# Mutating a helical minibinder against a bacterial recombinase

The target was a bacterial recombinase, or possibly one domain of it: MGKEKSYKTLRRILDNTFAKFIKARDSDDNHFKCISCGQTKPLDQFNAGHYFSRGELSIRWDEKNVNGQCISCNKWKSGNIQGYEKGIKKKWGSGVIQELEIKKMQTKKYARFEMEILIIHYKSQLNA

The starting design was a 64-residue minibinder: MSRLIELVKTMDSREAFKIFRKELEKEVPKYKKNGNSKEELKEILEILKVAEEEDKKFEKKLSK

A model of the two together, with the target as the first chain:
């Protein structure tokens, strides 16, 4: 009970916490609108889909890089990406891709304490 | 570090600010120990200060 958690453990916790936050943000009454195809889907098809992959650590938990995406769009890469781009530009503004590109180039590695603060931040919003 | 400050400033719920401050304060003792904890403690205390300031802004809006 007071043991410091590993980077891998904190990343897993933050991934899960952040996905719950995105789900709460993007859902309404057991449904969500898929960022890629624009169709309303039931929550059992929900994915916290990344526009730029999770390997881009500086934007892995960026609120504009991650949006509700249905299972079928999440699995389709080429058509999915084009729809996603149109969707996030409509949702976040036409400059969102450039904003994410700039942040992506920063190559930030989050320290364990920063991930702990992020976890607390998103859990606090979920529990409010 | 500016991202963490920015996130706190974008929170839009007094209850979320209150929970965030309470939970982050519980972590403060961990950062009084070893290593680079002085710099991390300074950052955590700065985040808590910003959260308190933002909560007061909400309080003013709602007290009318």
């Amino acid at each position: 009970m007071g043991k410091e958690k590993s980077y891998k453990t904190l990343r897993r916790i933050l991934d899960n916490t952040f996905a719950k936050f995105i789900k709460a943000r993007d859902s309404d009454d057991n449904h969500f609108k898929c960022i890629s195809c624009g169709q309303t889907k039931p929550l059992d098809q929900f994915n916290a889909g990344h526009y730029f992959s999770r390997g881009e650590l500086s934007i892995r938990w960026d609120e504009k890089n991650v949006n509700g995406q249905c299972i079928s769009c999440n699995k389709w890469k080429s058509g999915n990406i084009q729809g996603y781009e149109k969707g996030i530009k409509k949702k976040w503004g036409s400059g969102v891709i450039q904003e994410l590109e700039i942040k992506k180039m920063q190559t930030k590695k989050y320290a364990r304490f920063e991930m702990e603060i992020l976890i607390i931040h998103y859990k606090s919003q979920l529990n409010a | 570090m500016s991202r963490l400050i920015e996130l706190v400033k974008t929170m839009d719920s007094r209850e979320a600010f209150k929970i965030f401050r309470k939970e982050l304060e519980k972590e403060v003792p961990k950062y009084k120990k070893n290593g680079n904890s002085k710099e991390e403690l300074k950052e955590i205390l700065e985040i808590l200060k910003v959260a308190e300031e933002e909560d007061k802004k909400f309080e003013k809006k709602l007290s009318k």

The binder's three helices met the target's C-terminal helix. Toward one end, binder Tyr31, Glu40 and Glu43 surrounded target Phe113. In the middle, binder Leu4, Leu7, Met11, Phe20 and Ile47 covered a patch that included target Ile117, Leu118, Ile120 and His121, while binder Glu15, Ala16 and Ile19 reached the target's last few residues.

Each variant was built on, and compared with, the best design so far, called the working design. All structures and effects here were computed, and none was confirmed by experiment.

## E43M/I47P

My guess from the prediction is that E43M/I47P greatly weakened binding. Binder Glu43 had rested on target Phe113 and binder Ile47 on target Ile117, and the variant had no reliable pose. Proline lacks the backbone NH that a helix needs, so it may have disrupted the third helix, though the two mutations were not separated.

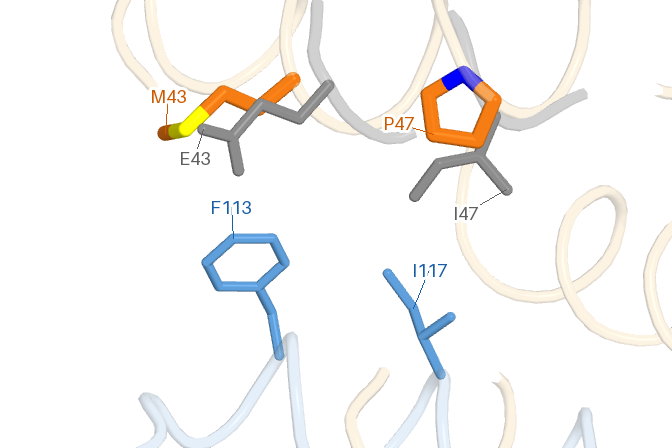
E43M/I47P laid onto the working design's pose near target Phe113 and Ile117, with old side chains gray, new ones orange and target residues blue. The close-ups each come from a single predicted structure, whose polar contacts are dashed; the discussion ignores those that don't recur across predictions.

## F20Y

On this prediction, F20Y would make binding much weaker. Binder Phe20 had nestled among target Ile117, Ile120 and His121, its backbone hydrogen-bonded to target Ser124. With tyrosine, no convincing complex emerged. The added hydroxyl needs both room and a polar partner, and this largely greasy spot may have offered neither.

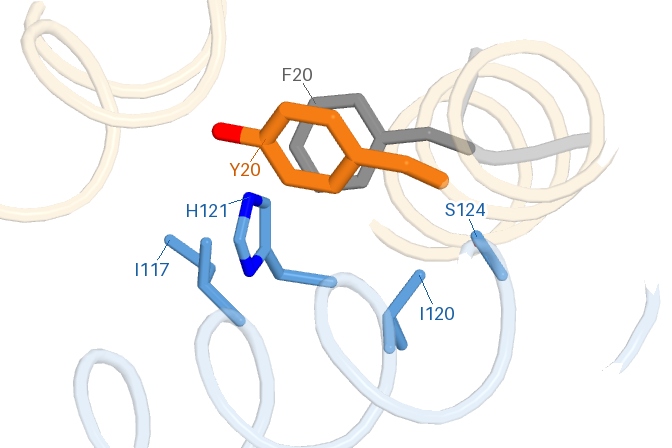
F20Y laid onto the working design's pose, with target Ile117, Ile120, His121 and Ser124.

## F20Y/Y31F

For the binder carrying F20Y/Y31F, predicted association was strongly disfavored relative to the working design. Binder Tyr31 had lain against target Phe113 and hydrogen-bonded to target Glu116, a bond that phenylalanine's side chain cannot make. The pose was again uncertain, but F20Y alone had already done that, so little could be learned about Y31F.

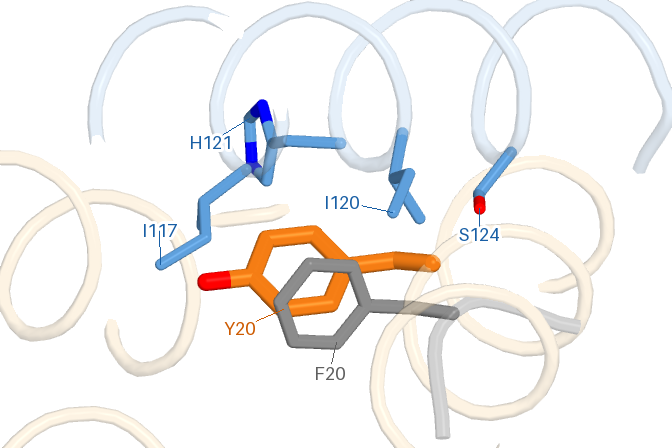
F20Y from this pair, laid onto the working design's pose beside target Ile117, Ile120, His121 and Ser124.

## L7Q

The L7Q change seemed to hurt badly in the model. Binder Leu7, in the first helix, had leaned on target His121, and with glutamine the binder could not be placed reliably. A polar amide was probably a poor substitute for a hydrocarbon surface against the histidine ring.

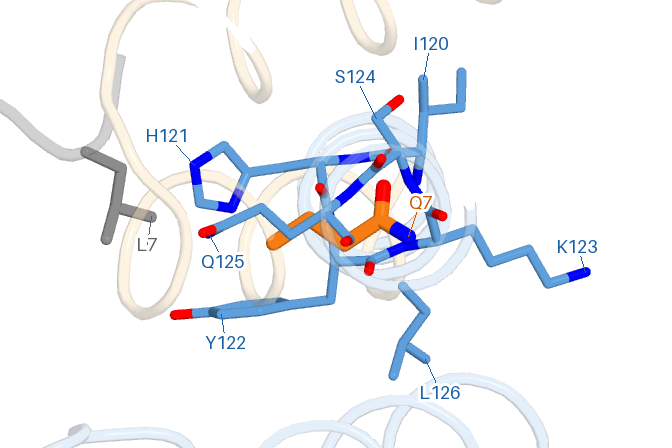
L7Q laid onto the working design's pose, alongside the target stretch from Ile120 to Leu126.

## M11Q

I read the prediction as saying that M11Q weakened binding. Binder Met11, in the loop after the first helix, had touched target His121. The variant docked differently, with Gln11 making a backbone hydrogen bond to target Lys108. That bond came with a rearranged interface and apparently did not make up for the original fit.

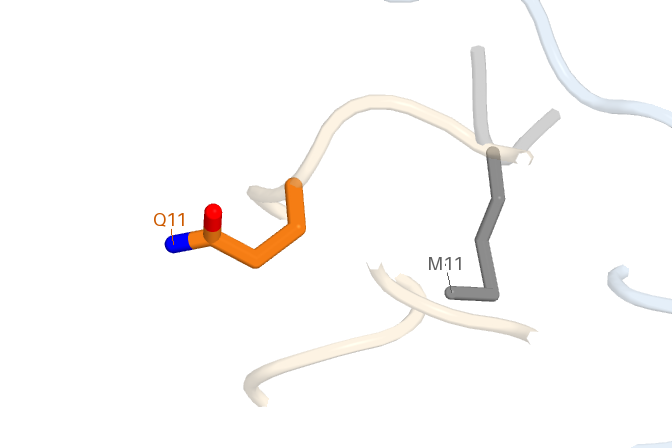
M11Q, with the old binder laid onto the new pose and no target residue close enough to draw.

## E15A/I44T

As modelled, E15A/I44T would make binding far weaker. Binder Glu15 had contacted target Ala128, and binder Ile44 had only grazed target Ile117, yet the variant lacked a dependable pose. Such modest contacts did not explain the loss. Threonine may have unsettled the binder's own packing, but neither mutation was tried alone.

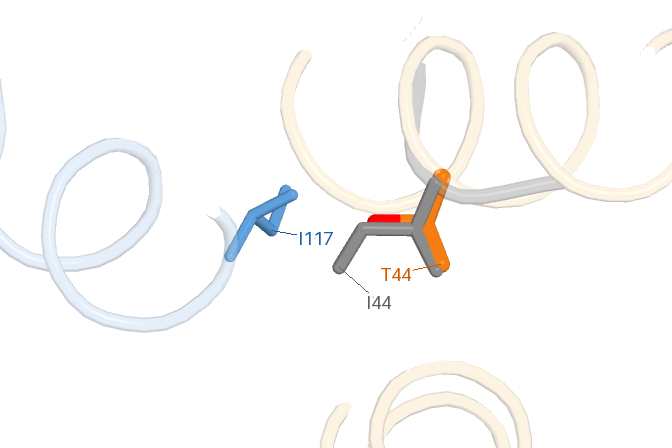
I44T laid onto the working design's pose, near target Ile117.

## L7Y/F20S

With L7Y/F20S, computed association was heavily disfavored. Binder Leu7 and Phe20 had both pressed against target His121, and replacing them left no trustworthy complex. Serine removed the ring that had also covered target Ile117 and Ile120, while tyrosine added bulk at position 7. Either could have been responsible.

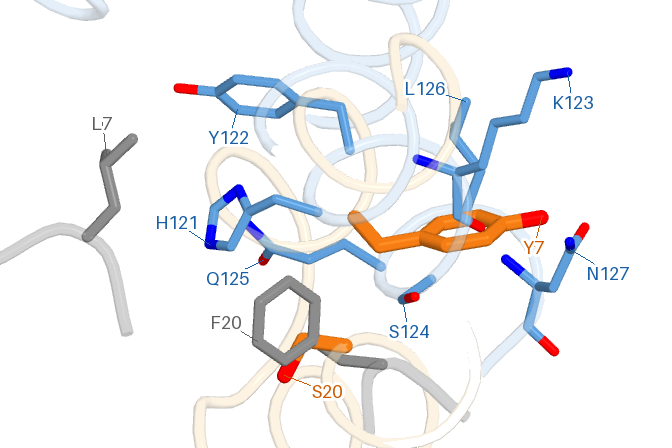
L7Y/F20S laid onto the working design's pose, with target His121 through Asn127.

## L7A/E43K

The L7A/E43K change seemed to hurt predicted binding. Binder Ala7 still touched target His121, and binder Lys43 still lay on target Phe113. Elsewhere, binder Glu23 settled against target Ile120, but binder Phe20 lost its backbone hydrogen bond to target Ser124. The smaller alanine may have loosened the fit, though the charge reversal at 43 could also have contributed.

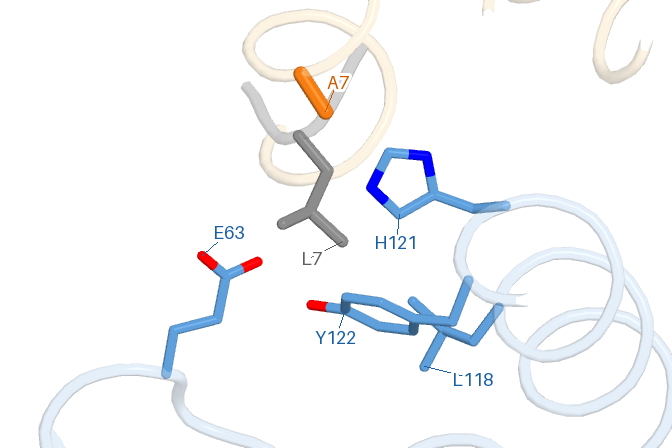
L7A, shown with target Glu63, Leu118, His121 and Tyr122.

## E40V

Going by the model, my guess is that E40V weakened binding. Binder Glu40, in the third helix, had sat against target Phe113. The variant took a different pose in which Val40 merely brushed target Ile120 and Ser124. Valine might look a natural partner for an aromatic ring, but glutamate's longer, flexible chain perhaps suited this position better.

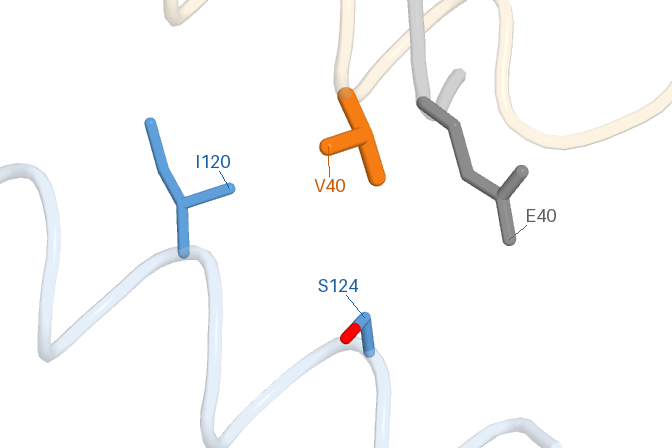
E40V near target Ile120 and Ser124, with the old binder laid onto the new pose.

## L7I/F20W

On this prediction, L7I/F20W would make binding weaker. Binder Ile7 kept the contact with target His121, and binder Trp20 still met target Ile120 and His121. However, position 20 lost its contact with target Ile117 and its backbone hydrogen bond to target Ser124, and binder Ile47 also came off Ile117. The larger ring may have held the surfaces apart, although L7I could have shared the blame.

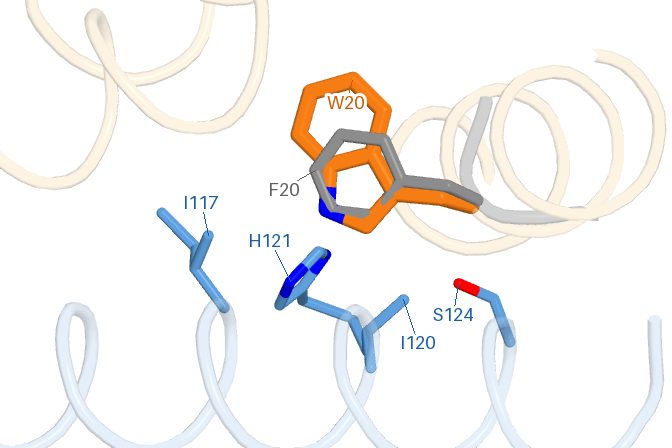
F20W, shown with target Ile117, Ile120, His121 and Ser124.

## R3H

For the binder carrying R3H, predicted association was favored over the working design. Binder Arg3, at the start of the first helix, had hydrogen-bonded to target Tyr110, Tyr122 and the backbone of Trp61. His3 made no lasting contact with the target, so the contacts did not explain the gain. Possibly the long, charged arginine cost more to hold in place than its bonds repaid. R3H joined the working design.

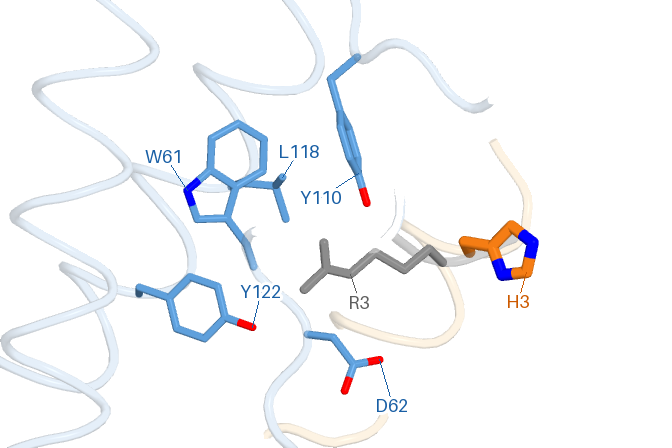
R3H, shown with target Trp61, Asp62, Tyr110, Leu118 and Tyr122.

## I47M

The I47M change seemed to hurt the modelled binding severely. Binder Ile47 had packed against target Ile117, and methionine left the pose unresolved. Both are hydrophobic, so isoleucine's compact, branched shape probably mattered, a reading that also fit the earlier proline variant.

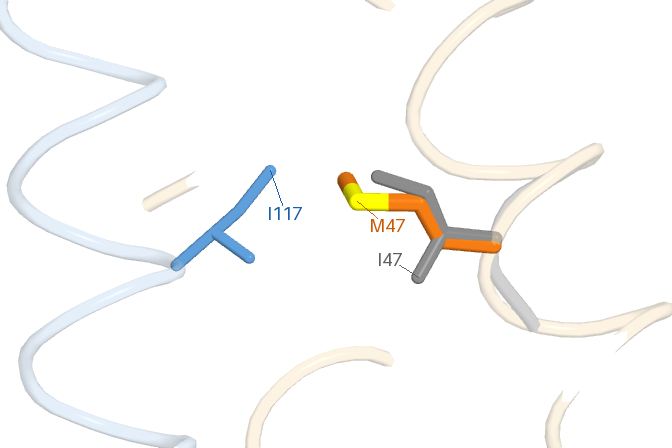
I47M laid onto the working design's pose, next to target Ile117.

## E40F

My reading of the prediction is that E40F sharply weakened binding. A ring in place of binder Glu40 could in principle have stacked on target Phe113, but no credible complex formed. Together with E40V, this suggested that position 40 needed a flexible or polar side chain more than added hydrophobicity.

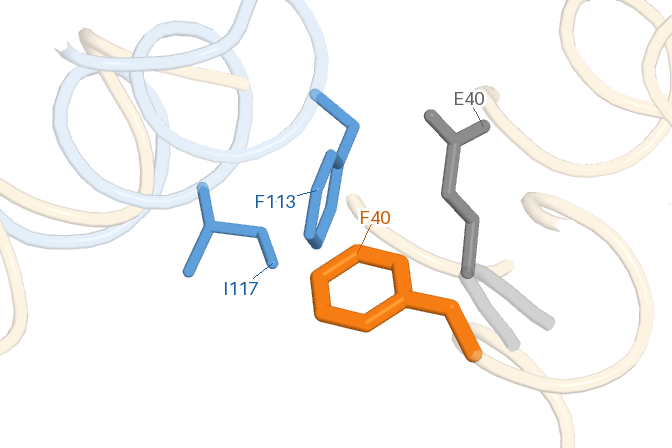
E40F laid onto the working design's pose, with target Phe113 and Ile117.

## E27V

According to the model, E27V would make binding stronger. Binder Glu27, in the second helix, had been close to target Glu116, putting two negative charges side by side. Val27 was uncharged and only skimmed target Ile120, so the benefit probably came more from relieving repulsion than from new packing. E27V was carried forward alongside R3H.

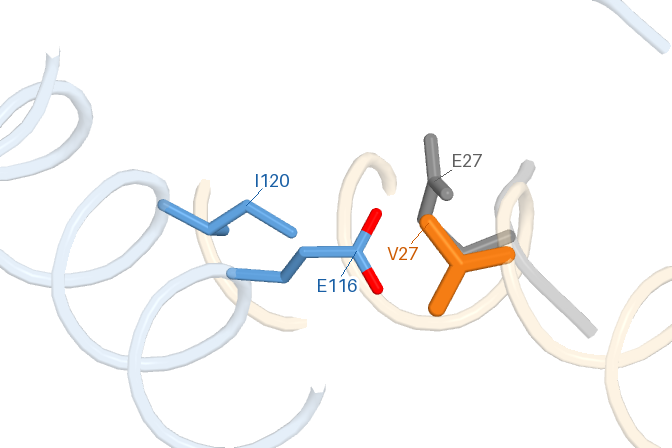
E27V, shown with target Glu116 and Ile120.

## M11F

With M11F, computed association was disfavored relative to the working design. Binder Phe11 kept methionine's contact with target His121 and also reached target Gln125, so the contacts alone did not account for the drop. Since glutamine had also fared worse, this loop position may have preferred a side chain both nonpolar and pliable.

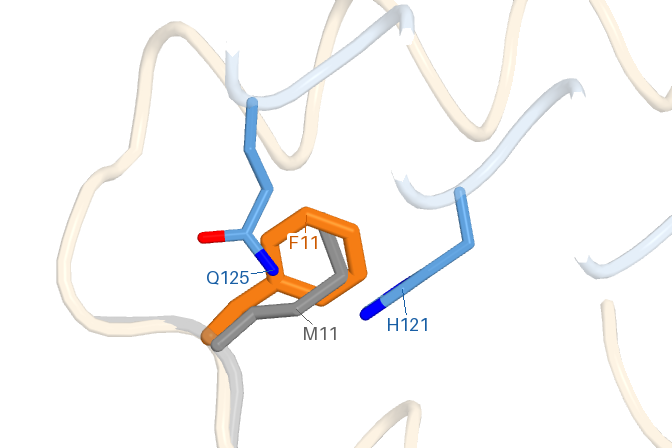
M11F, shown with target His121 and Gln125.

## E23A/S37N

The E23A/S37N change seemed to help predicted binding. Binder Glu23 had only just reached target Ile120, whereas Ala23 packed against both Ile120 and His121. Binder position 37, in a loop, had no persistent target contact before or after.

The pose also shifted. Binder Ser2 gained a hydrogen bond to target Glu114, and binder His3 now touched target Ser58 and hydrogen-bonded to the backbone of target Lys108. Meanwhile, binder Met11, Glu15 and Ala16 let go of target His121, Ala128 and Gln125, respectively. Trimming a charged side chain plausibly let the second helix settle closer, but no variant isolated E23A. Both mutations were kept.

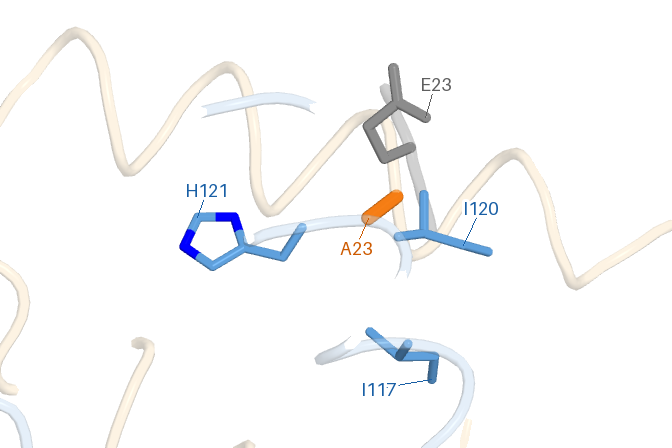
E23A beside target Ile117, Ile120 and His121, with the old binder laid onto the new pose.

## I19N

My guess from this prediction is that I19N weakened binding. In the shifted pose, binder Ile19 had lain across target His121, Ser124 and Gln125, and Asn19 made only glancing contact with them. Binder Lys26 picked up a contact with target Ile120, apparently too little to compensate. Even beside polar target residues, isoleucine's nonpolar bulk seemed the better fit.

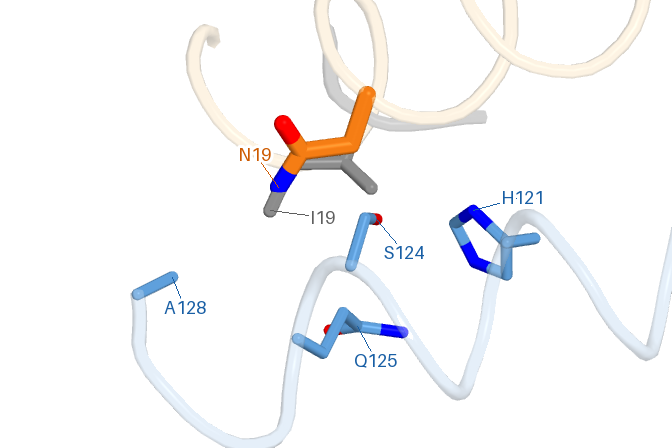
I19N, shown with target His121, Ser124, Gln125 and Ala128.

## The final design

The best design carried R3H/E23A/E27V/S37N and was predicted to bind far better than the start, with a confidently modelled interface.

Its sequence was: MSHLIELVKTMDSREAFKIFRKALEKVVPKYKKNGNNKEELKEILEILKVAEEEDKKFEKKLSK

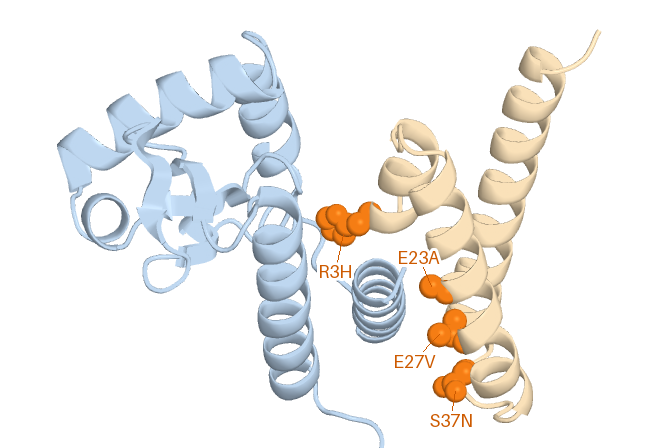
The whole final complex, with the target pale blue, the binder pale orange and side chains that differ from the start as orange spheres.

## What this target wants

The predictions favored close nonpolar packing along the target's C-terminal helix. In the final model, binder Leu4, Phe20, Leu24 and Val27 gathered around target Ile117, while binder Ile19, Phe20 and Ala23 covered target His121. Position 20 did best as phenylalanine, 19 as isoleucine, and 23 as a small alanine, though that was tested only with S37N. Binder Tyr31, Glu40, Glu43 and Ile44 enclosed target Phe113.

Polar contacts framed this core. Binder Ser2 and His3 hydrogen-bonded to target Glu114, and binder Glu6 to target Gln106, with histidine preferred over arginine at position 3. Target Glu116 took a hydrogen bond from binder Tyr31 and a salt bridge from binder Lys30, and the predictions favored keeping negative charge at binder position 27 away from it.

They argued against polar replacements at binder positions 7, 11, 19 and 20, and against valine or phenylalanine at 40. Every variant that altered binder Leu7, Met11 or Ile47 fared worse in the earlier pose, so these seem worth keeping even though they were not among the final contacts. Overall, the predictions favored compact, well-fitted side chains and compatible charges over extra bulk.